# Side-chain edits to a minibinder against a Mangrovibacterium acetyltransferase

The target was an acetyltransferase (GNAT) family protein from Mangrovibacterium.

Target sequence: MMEYHIDGYFFRPLQKETWPAFAQLFAPNGACDGCWCMWWKQNTKEYSEGRGQNNRKAMMQLVLDDTDLGLLAFSPQGEVCGWIAVAPRSNYKRLQNSRTLKPIDEQPVWSITCFFINRNFRGMGLAGKLVKAALSFVKEKGGSIVEAYPTVTEDGRVSSSSIYSGVPQVFERLGFEKVGEGGKRWIMRYYLK

Starting minibinder: MKLSKDEIEERLLKIYSDLMKIYNAIVFIVRKYGINDPALYRLIRDIEKLIKEVSTIYIRLVD

Here is the predicted structure of the unmutated complex.
Amino acid sequence: MMEYHIDGYFFRPLQKETWPAFAQLFAPNGACDGCWCMWWKQNTKEYSEGRGQNNRKAMMQLVLDDTDLGLLAFSPQGEVCGWIAVAPRSNYKRLQNSRTLKPIDEQPVWSITCFFINRNFRGMGLAGKLVKAALSFVKEKGGSIVEAYPTVTEDGRVSSSSIYSGVPQVFERLGFEKVGEGGKRWIMRYYLK
Amino acid sequence: MKLSKDEIEERLLKIYSDLMKIYNAIVFIVRKYGINDPALYRLIRDIEKLIKEVSTIYIRLVD
Repeated sequence: MMEYHIDGYFFRPLQKETWPAFAQLFAPNGACDGCWCMWWKQNTKEYSEGRGQNNRKAMMQLVLDDTDLGLLAFSPQGEVCGWIAVAPRSNYKRLQNSRTLKPIDEQPVWSITCFFINRNFRGMGLAGKLVKAALSFVKEKGGSIVEAYPTVTEDGRVSSSSIYSGVPQVFERLGFEKVGEGGKRWIMRYYLK
Repeated sequence: MKLSKDEIEERLLKIYSDLMKIYNAIVFIVRKYGINDPALYRLIRDIEKLIKEVSTIYIRLVD
């Protein structure tokens, strides 16, 4: 079983044996109004029609199919406390169809698309730890490039929602480089050795 | 009184969480103090099996 340790936190892939932790973390409302982390995997119509239990079932089916989805974070005390979605860019229907987040080049990439951090664990640097664990995960899976799409606002405002797209500083501190932009997002890359 | 799928889910999540907490506590001891004890590694593996079994039951009964 893949397991990563950073500062006493444990990080594990979302798989059959970790599904109950994912369900617990996202319960009862599937994080952002029934999203269950399906936004980037669906077009807008599919996502809106599936909010709630259907998105939960769709995510669980991806787990049963052994799809690479991301990592769960567990606190030193064993409480599930965070999530990072990371998978090959080709797994994200909404990225494939995006007008603003077009591919930078033809190189295959793994995309970090979202975070979800339990409110009791925010402000503790967990977002950076999640990204660091995701880099190790992608390397172990044989990936070469990790891409992220943090949101930037003109006045520096960042949404404090329970869903977290990341800010550039989190990725810059870890060695990601800005390689482009689209809409209100930067396109940032980390090149695995 | 009526038992619901939500009550079954809540109880299974509690069992799962408690097993995960025990697992993580034992792994922490091994890593922090560098303990190399075959019985402790066997215990870690046995708890991992229980966690997998509870997850399988959770998926079957809840999802």

All structures, and every gain, loss or retention of binding, were computed rather than measured.

1. Met20Phe with Lys21Leu was predicted to leave the binder holding the target less tightly than the starting design, which remained the incumbent. In the binder's first helix, Phe20 kept methionine's contacts with target Arg12 and Phe74 and added Phe10, while position 21 shifted from target Gly78 to Gln77. These contacts did not explain the loss.

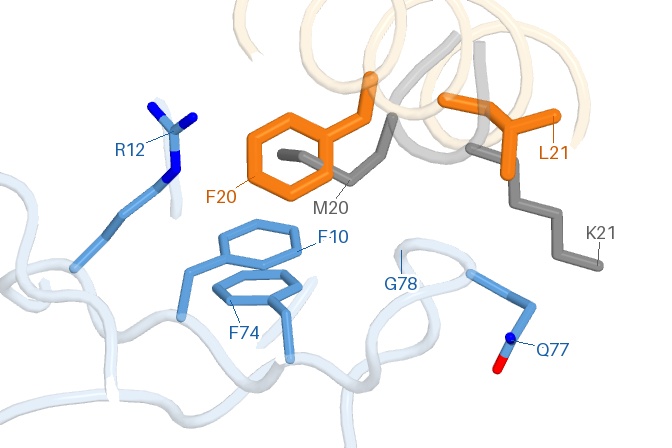
Met20Phe and Lys21Leu (old side chains gray, new ones orange) beside target Phe10, Arg12, Phe74, Gln77 and Gly78 (blue). Here and below, any dashes link polar atoms that lie close in one sampled model; the text counts only contacts that most of the models share.

2. The Met20Ile and Phe28Asn variant was the stronger predicted binder and became the incumbent. Ile20 lay against target Phe74 and Gly78, leaving Arg12, and Asn28 grazed target Pro76 where phenylalanine had found no lasting partner. Binder Asn24 gained a hydrogen bond to that proline's backbone, while binder Tyr23 lost target Arg12. Either edit may have improved the fit against this target loop.

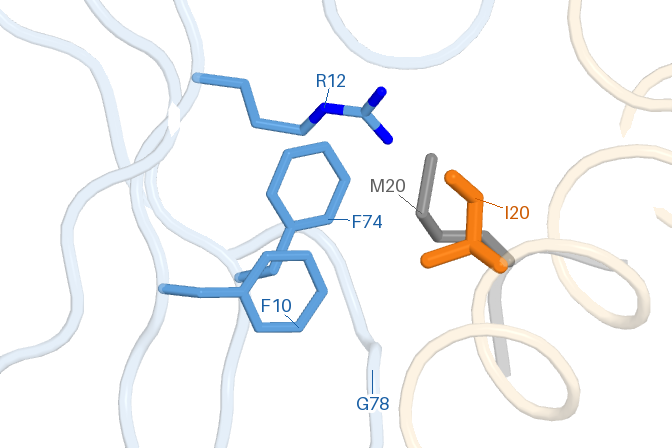
Met20Ile beside target Phe10, Arg12, Phe74 and Gly78.

3. The Glu9Tyr and Tyr16Asp variant was modelled as a far worse binder than the incumbent and could not be placed reliably. Binder Glu9 had formed a salt bridge with target Arg56, and Tyr16 had covered target Glu17, Pro20 and Ala21. Losing the charge pair, or bringing a carboxylate near target Glu17, could each have been costly.

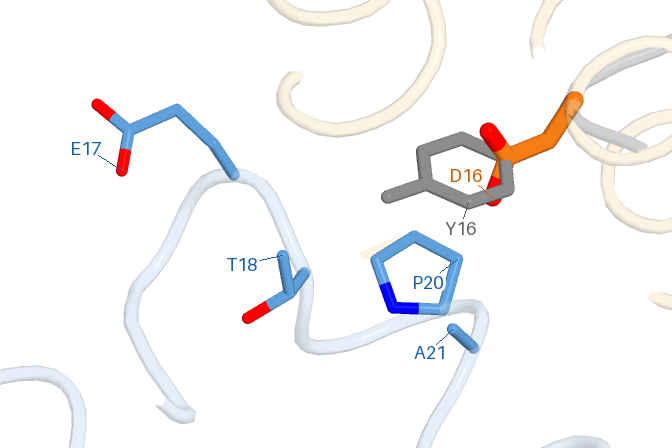
Tyr16Asp, overlaid on the earlier pose, with target Glu17, Pro20 and Ala21.

4. Lys21Glu with Ile59Asn showed much poorer predicted binding, and the binder's position was uncertain. Lys21 had touched target Gly78, while Ile59, in the binder's second helix, had rested on target Trp19 and Met60. A polar amide probably suited that hydrophobic patch badly, although the charge reversal may also have contributed.

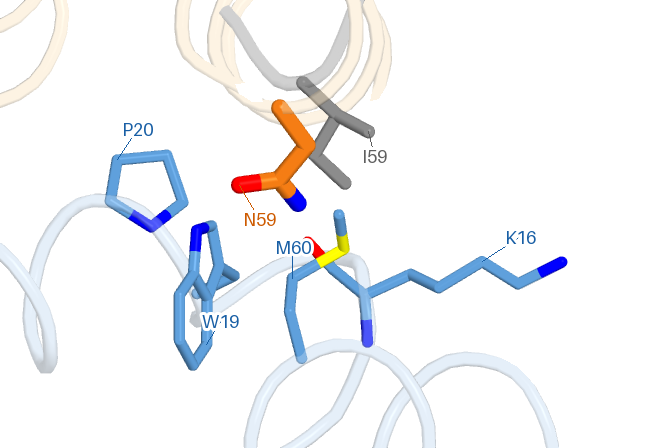
Ile59Asn, overlaid on the earlier pose, with target Lys16, Trp19 and Met60.

5. Ile20Val, Arg31Tyr and Tyr58Thr together were predicted to loosen binding greatly. Val20 still met target Phe74 and Gly78, and Tyr31 still met target His5. Thr58, however, lost tyrosine's packing against target Trp19, Pro20 and Ala23 and its hydrogen bond to Arg56. The missing ring was the likeliest cause, though it was not tested alone.

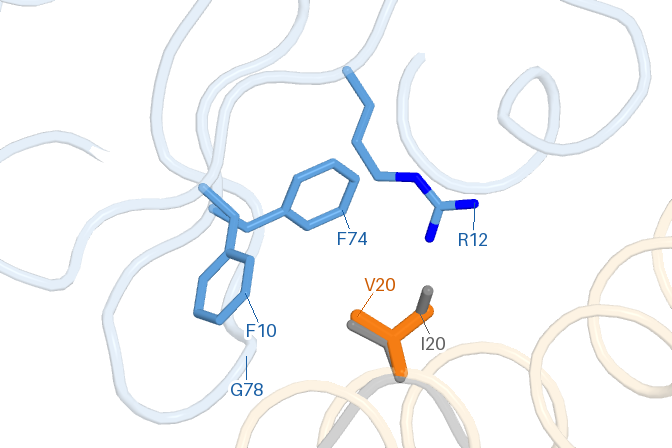
Ile20Val beside target Phe10, Arg12, Phe74 and Gly78.

6. Versus the incumbent, the Ser55Leu and Tyr58Met variant was by far the weaker predicted binder, with no dependable bound structure. Ser55 had sat against target Glu17 and Pro20 and hydrogen-bonded to the Lys16 backbone. Leucine may have been too large there, and flexible methionine a poor substitute for the flat ring.

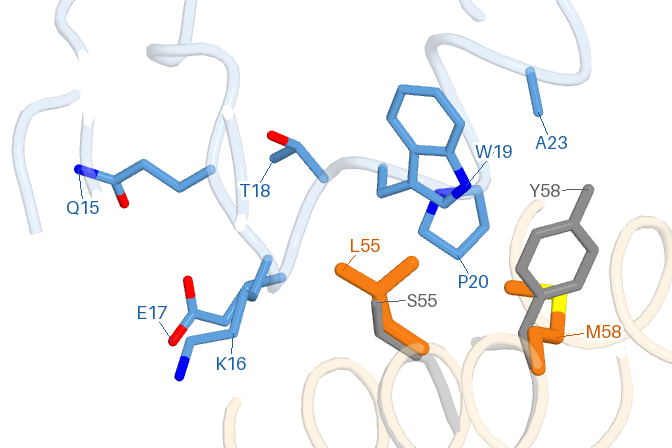
Ser55Leu and Tyr58Met, overlaid on the earlier pose, with target Lys16, Glu17, Trp19, Pro20 and Ala23.

7. The Glu48Ile and Asp63Ala variant was computed to bind about as well as the incumbent, which was retained. Position 48 exchanged a glancing contact with target Arg12 for packing against Met1. Ala63 kept target Met60 but gave up the hydrogen bond to Trp19 and salt bridge with Arg56, suggesting that these bonds at the binder's terminus were dispensable or compensated.

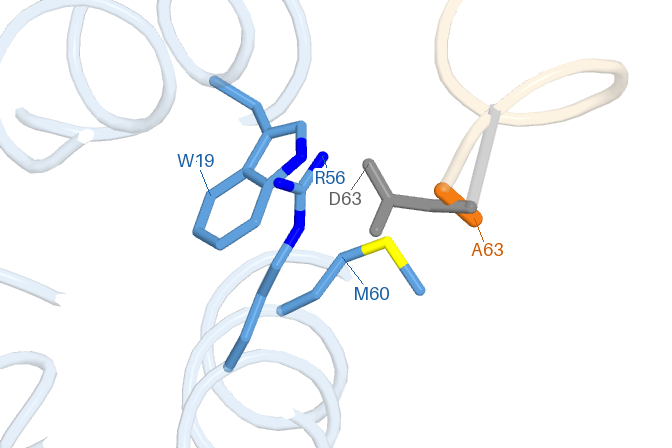
Asp63Ala beside target Trp19, Arg56 and Met60.

8. The Tyr16His, Ile59Leu and Val62Thr variant showed essentially unchanged predicted binding and was not kept. His16 covered less surface than tyrosine but preserved the hydrogen bond to the target's Glu17 backbone and the contact with Pro20. Leu59 added target Lys16 and Leu64 to Trp19 and Met60, while position 62 stayed peripheral.

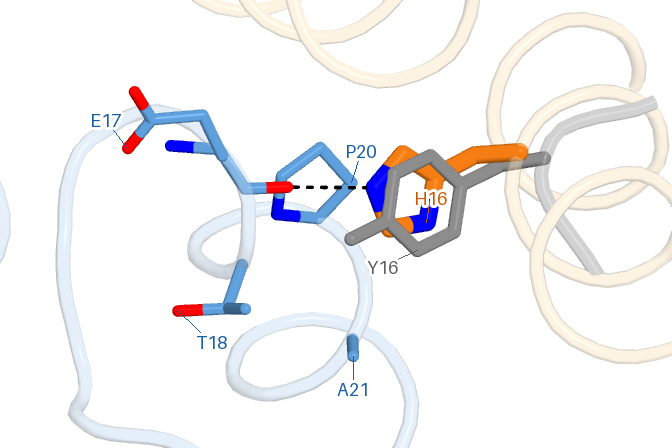
Tyr16His beside target Glu17, Pro20 and Ala21.

9. Ile29Leu with Tyr58Phe was predicted to tighten binding, and both edits were carried forward. Phe58 still lay on target Trp19, Pro20 and Ala23 without the hydrogen bond to Arg56, so the ring apparently mattered more than the hydroxyl. Neither residue at binder position 29 engaged the target consistently, but an indirect effect remained possible.

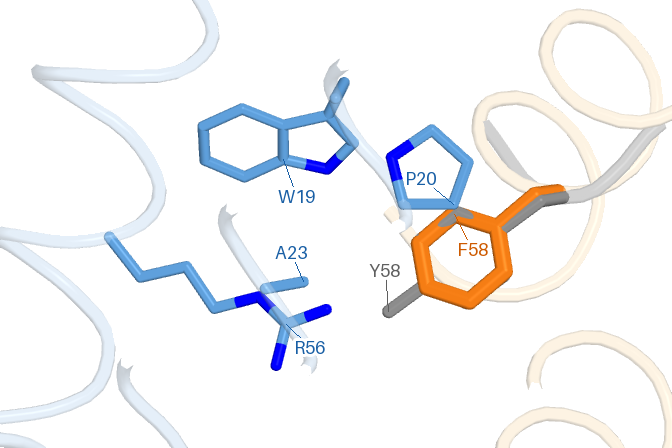
Tyr58Phe beside target Trp19, Pro20, Ala23 and Arg56.

10. The Lys52Arg, Ser55Tyr and Asp63Glu variant was much the weaker predicted binder, and its placement was unreliable. Lys52 had touched target Glu17, and Asp63 had paired with target Arg56; both of those edits conserved charge. The more drastic change, a bulky ring in serine's place beside the target's Lys16 backbone, probably caused crowding.

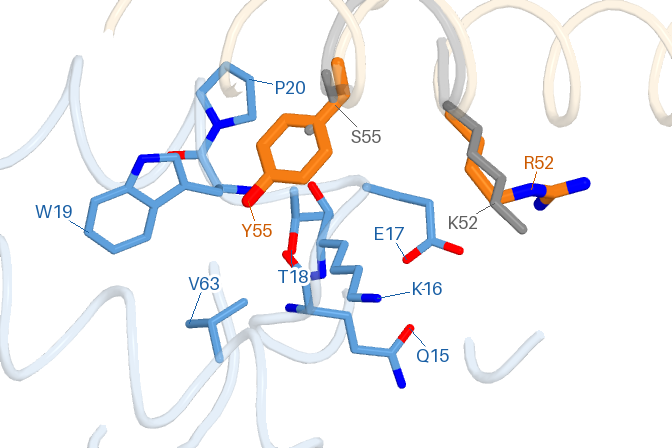
Ser55Tyr and Lys52Arg, overlaid on the earlier pose, with target Lys16, Glu17 and Pro20.

11. The Glu9Ile and Val27Ile variant was modelled as a far worse binder than the incumbent. Ile27, like valine, only brushed target Glu3 and His5. Ile9 lost the salt bridge with target Arg56 and offered nothing in return, and binder Asp63 no longer packed against target Trp19. Together with variant 3, this pointed to the importance of the Glu9 charge.

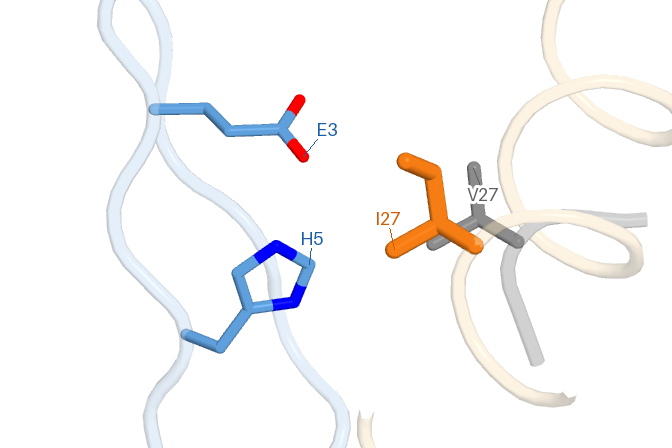
Val27Ile beside target Glu3 and His5.

12. Tyr16His with Ile20Arg showed roughly unchanged predicted binding, so the incumbent stood. His16 again held the target's Glu17 backbone. Arg20 kept isoleucine's contacts with target Phe74 and Gly78, presumably through its aliphatic stem, but brought a positive charge near target Arg12. A restored hydrogen bond from binder Tyr23 to that residue may have offset the repulsion.

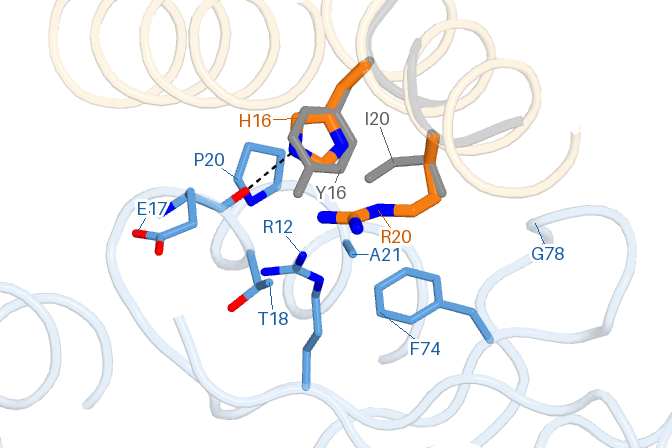
Ile20Arg and Tyr16His beside target Arg12, Glu17, Pro20, Phe74 and Gly78.

13. Val27Arg, Ile59Glu and Asp63Met were predicted to leave the binder holding far less tightly, with no trustworthy model of the complex. Val27 had been marginal, and the polar bonds of Asp63 had seemed expendable in variant 7. Suspicion therefore fell mainly on Glu59, a charged residue where isoleucine had met target Trp19 and Met60.

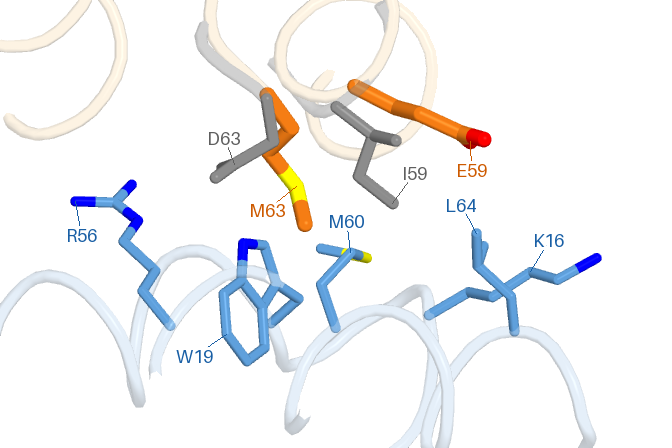
Asp63Met and Ile59Glu, overlaid on the earlier pose, with target Trp19, Arg56, Met60 and Leu64.

14. The Tyr16His, Asn24Tyr and Ser55Ala variant was the stronger predicted binder and replaced the incumbent. Tyr24 spread from target Phe10 onto Phe74 and Glu3, hydrogen-bonding to the latter in place of binder Tyr23. Binder Asn28 took over the bond to the target's Pro76 backbone, and binder Glu48 gained a salt bridge with target Arg12. Ala55 stayed against target Glu17 and Pro20 without serine's hydrogen bond. Since His16 had appeared in two neutral variants, Tyr24 or Ala55 more plausibly supplied the gain.

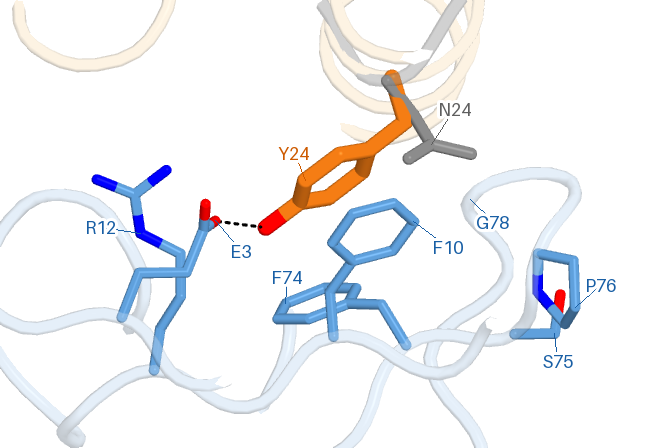
Asn24Tyr beside target Glu3, Phe10, Phe74 and Pro76.

15. The Ala55Val and Ile59Leu variant was computed to be a much worse binder than the incumbent. Val55 additionally touched target Lys16, and Leu59 traded target Trp19 and Leu64 for Met60. The binder's first helix also lost contacts with target Phe10, Pro76 and Gly78. Leu59 had been tolerated in variant 8, so branched valine may have pushed the binder out of position.

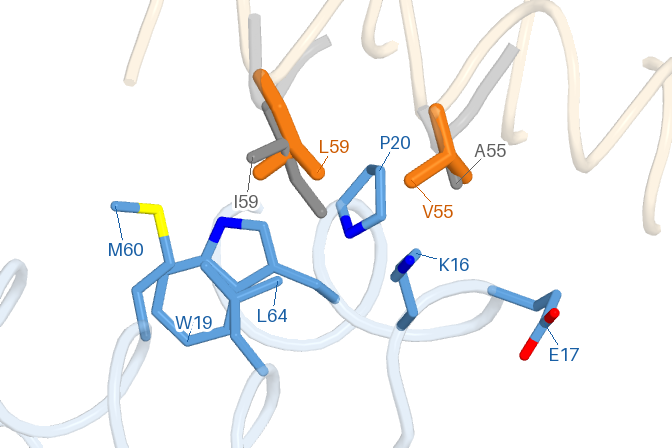
Ile59Leu and Ala55Val beside target Lys16, Glu17, Trp19, Pro20, Met60 and Leu64.

16. Leu13Gln with Ala55Met showed far poorer predicted binding and no well-defined orientation. Leu13 had lain against target Pro20 and Gln24, and Ala55 against target Glu17 and Pro20. Added polarity at the first site or added bulk at the second could have spoiled the packing around that proline.

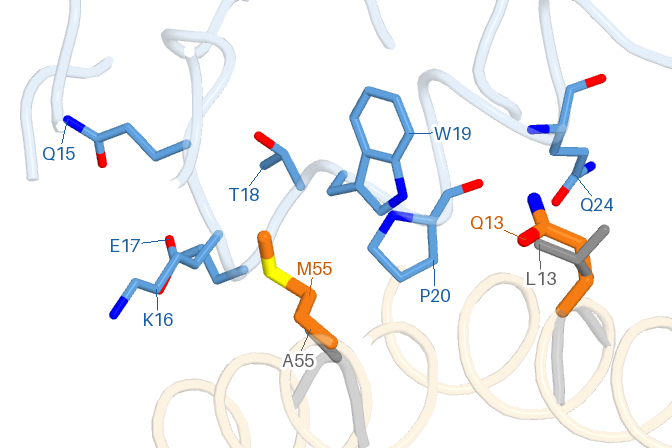
Ala55Met and Leu13Gln, overlaid on the earlier pose, with target Glu17, Pro20 and Gln24.

The best design was variant 14, carrying Tyr16His, Met20Ile, Asn24Tyr, Phe28Asn, Ile29Leu, Ser55Ala and Tyr58Phe. It was predicted to bind far better than the starting design, through a confidently modelled interface.

Final sequence: MKLSKDEIEERLLKIHSDLIKIYYAIVNLVRKYGINDPALYRLIRDIEKLIKEVATIFIRLVD

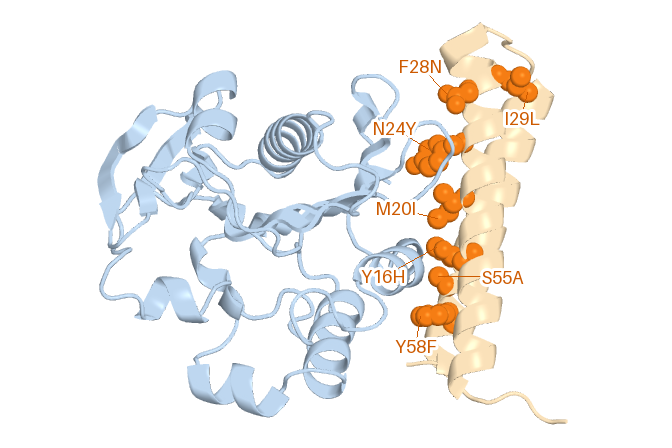
The final complex, with the target pale blue, the binder pale orange and side chains that differ from the start as orange spheres.

The predictions favored a close nonpolar fit around target Trp19 and Pro20, although grouped edits made each positional preference an inference. On the binder, this meant a ring at 58, where phenylalanine sufficed, a very small residue at 55, and aliphatic side chains at 13 and 59. Glutamate at 9 paired with target Arg56, and histidine or tyrosine at 16 bonded to the target's Glu17 backbone. Over target Phe10 and Phe74, the favored design placed Tyr24 and Ile20, with Asn28 securing the neighboring target loop. Binder positions 48, 62 and 63 appeared more tolerant. The changes to avoid, each accompanying large predicted losses, were anything bigger than serine at 55, polar or charged residues at 59, removal of the ring at 58, and loss of the acid at 9.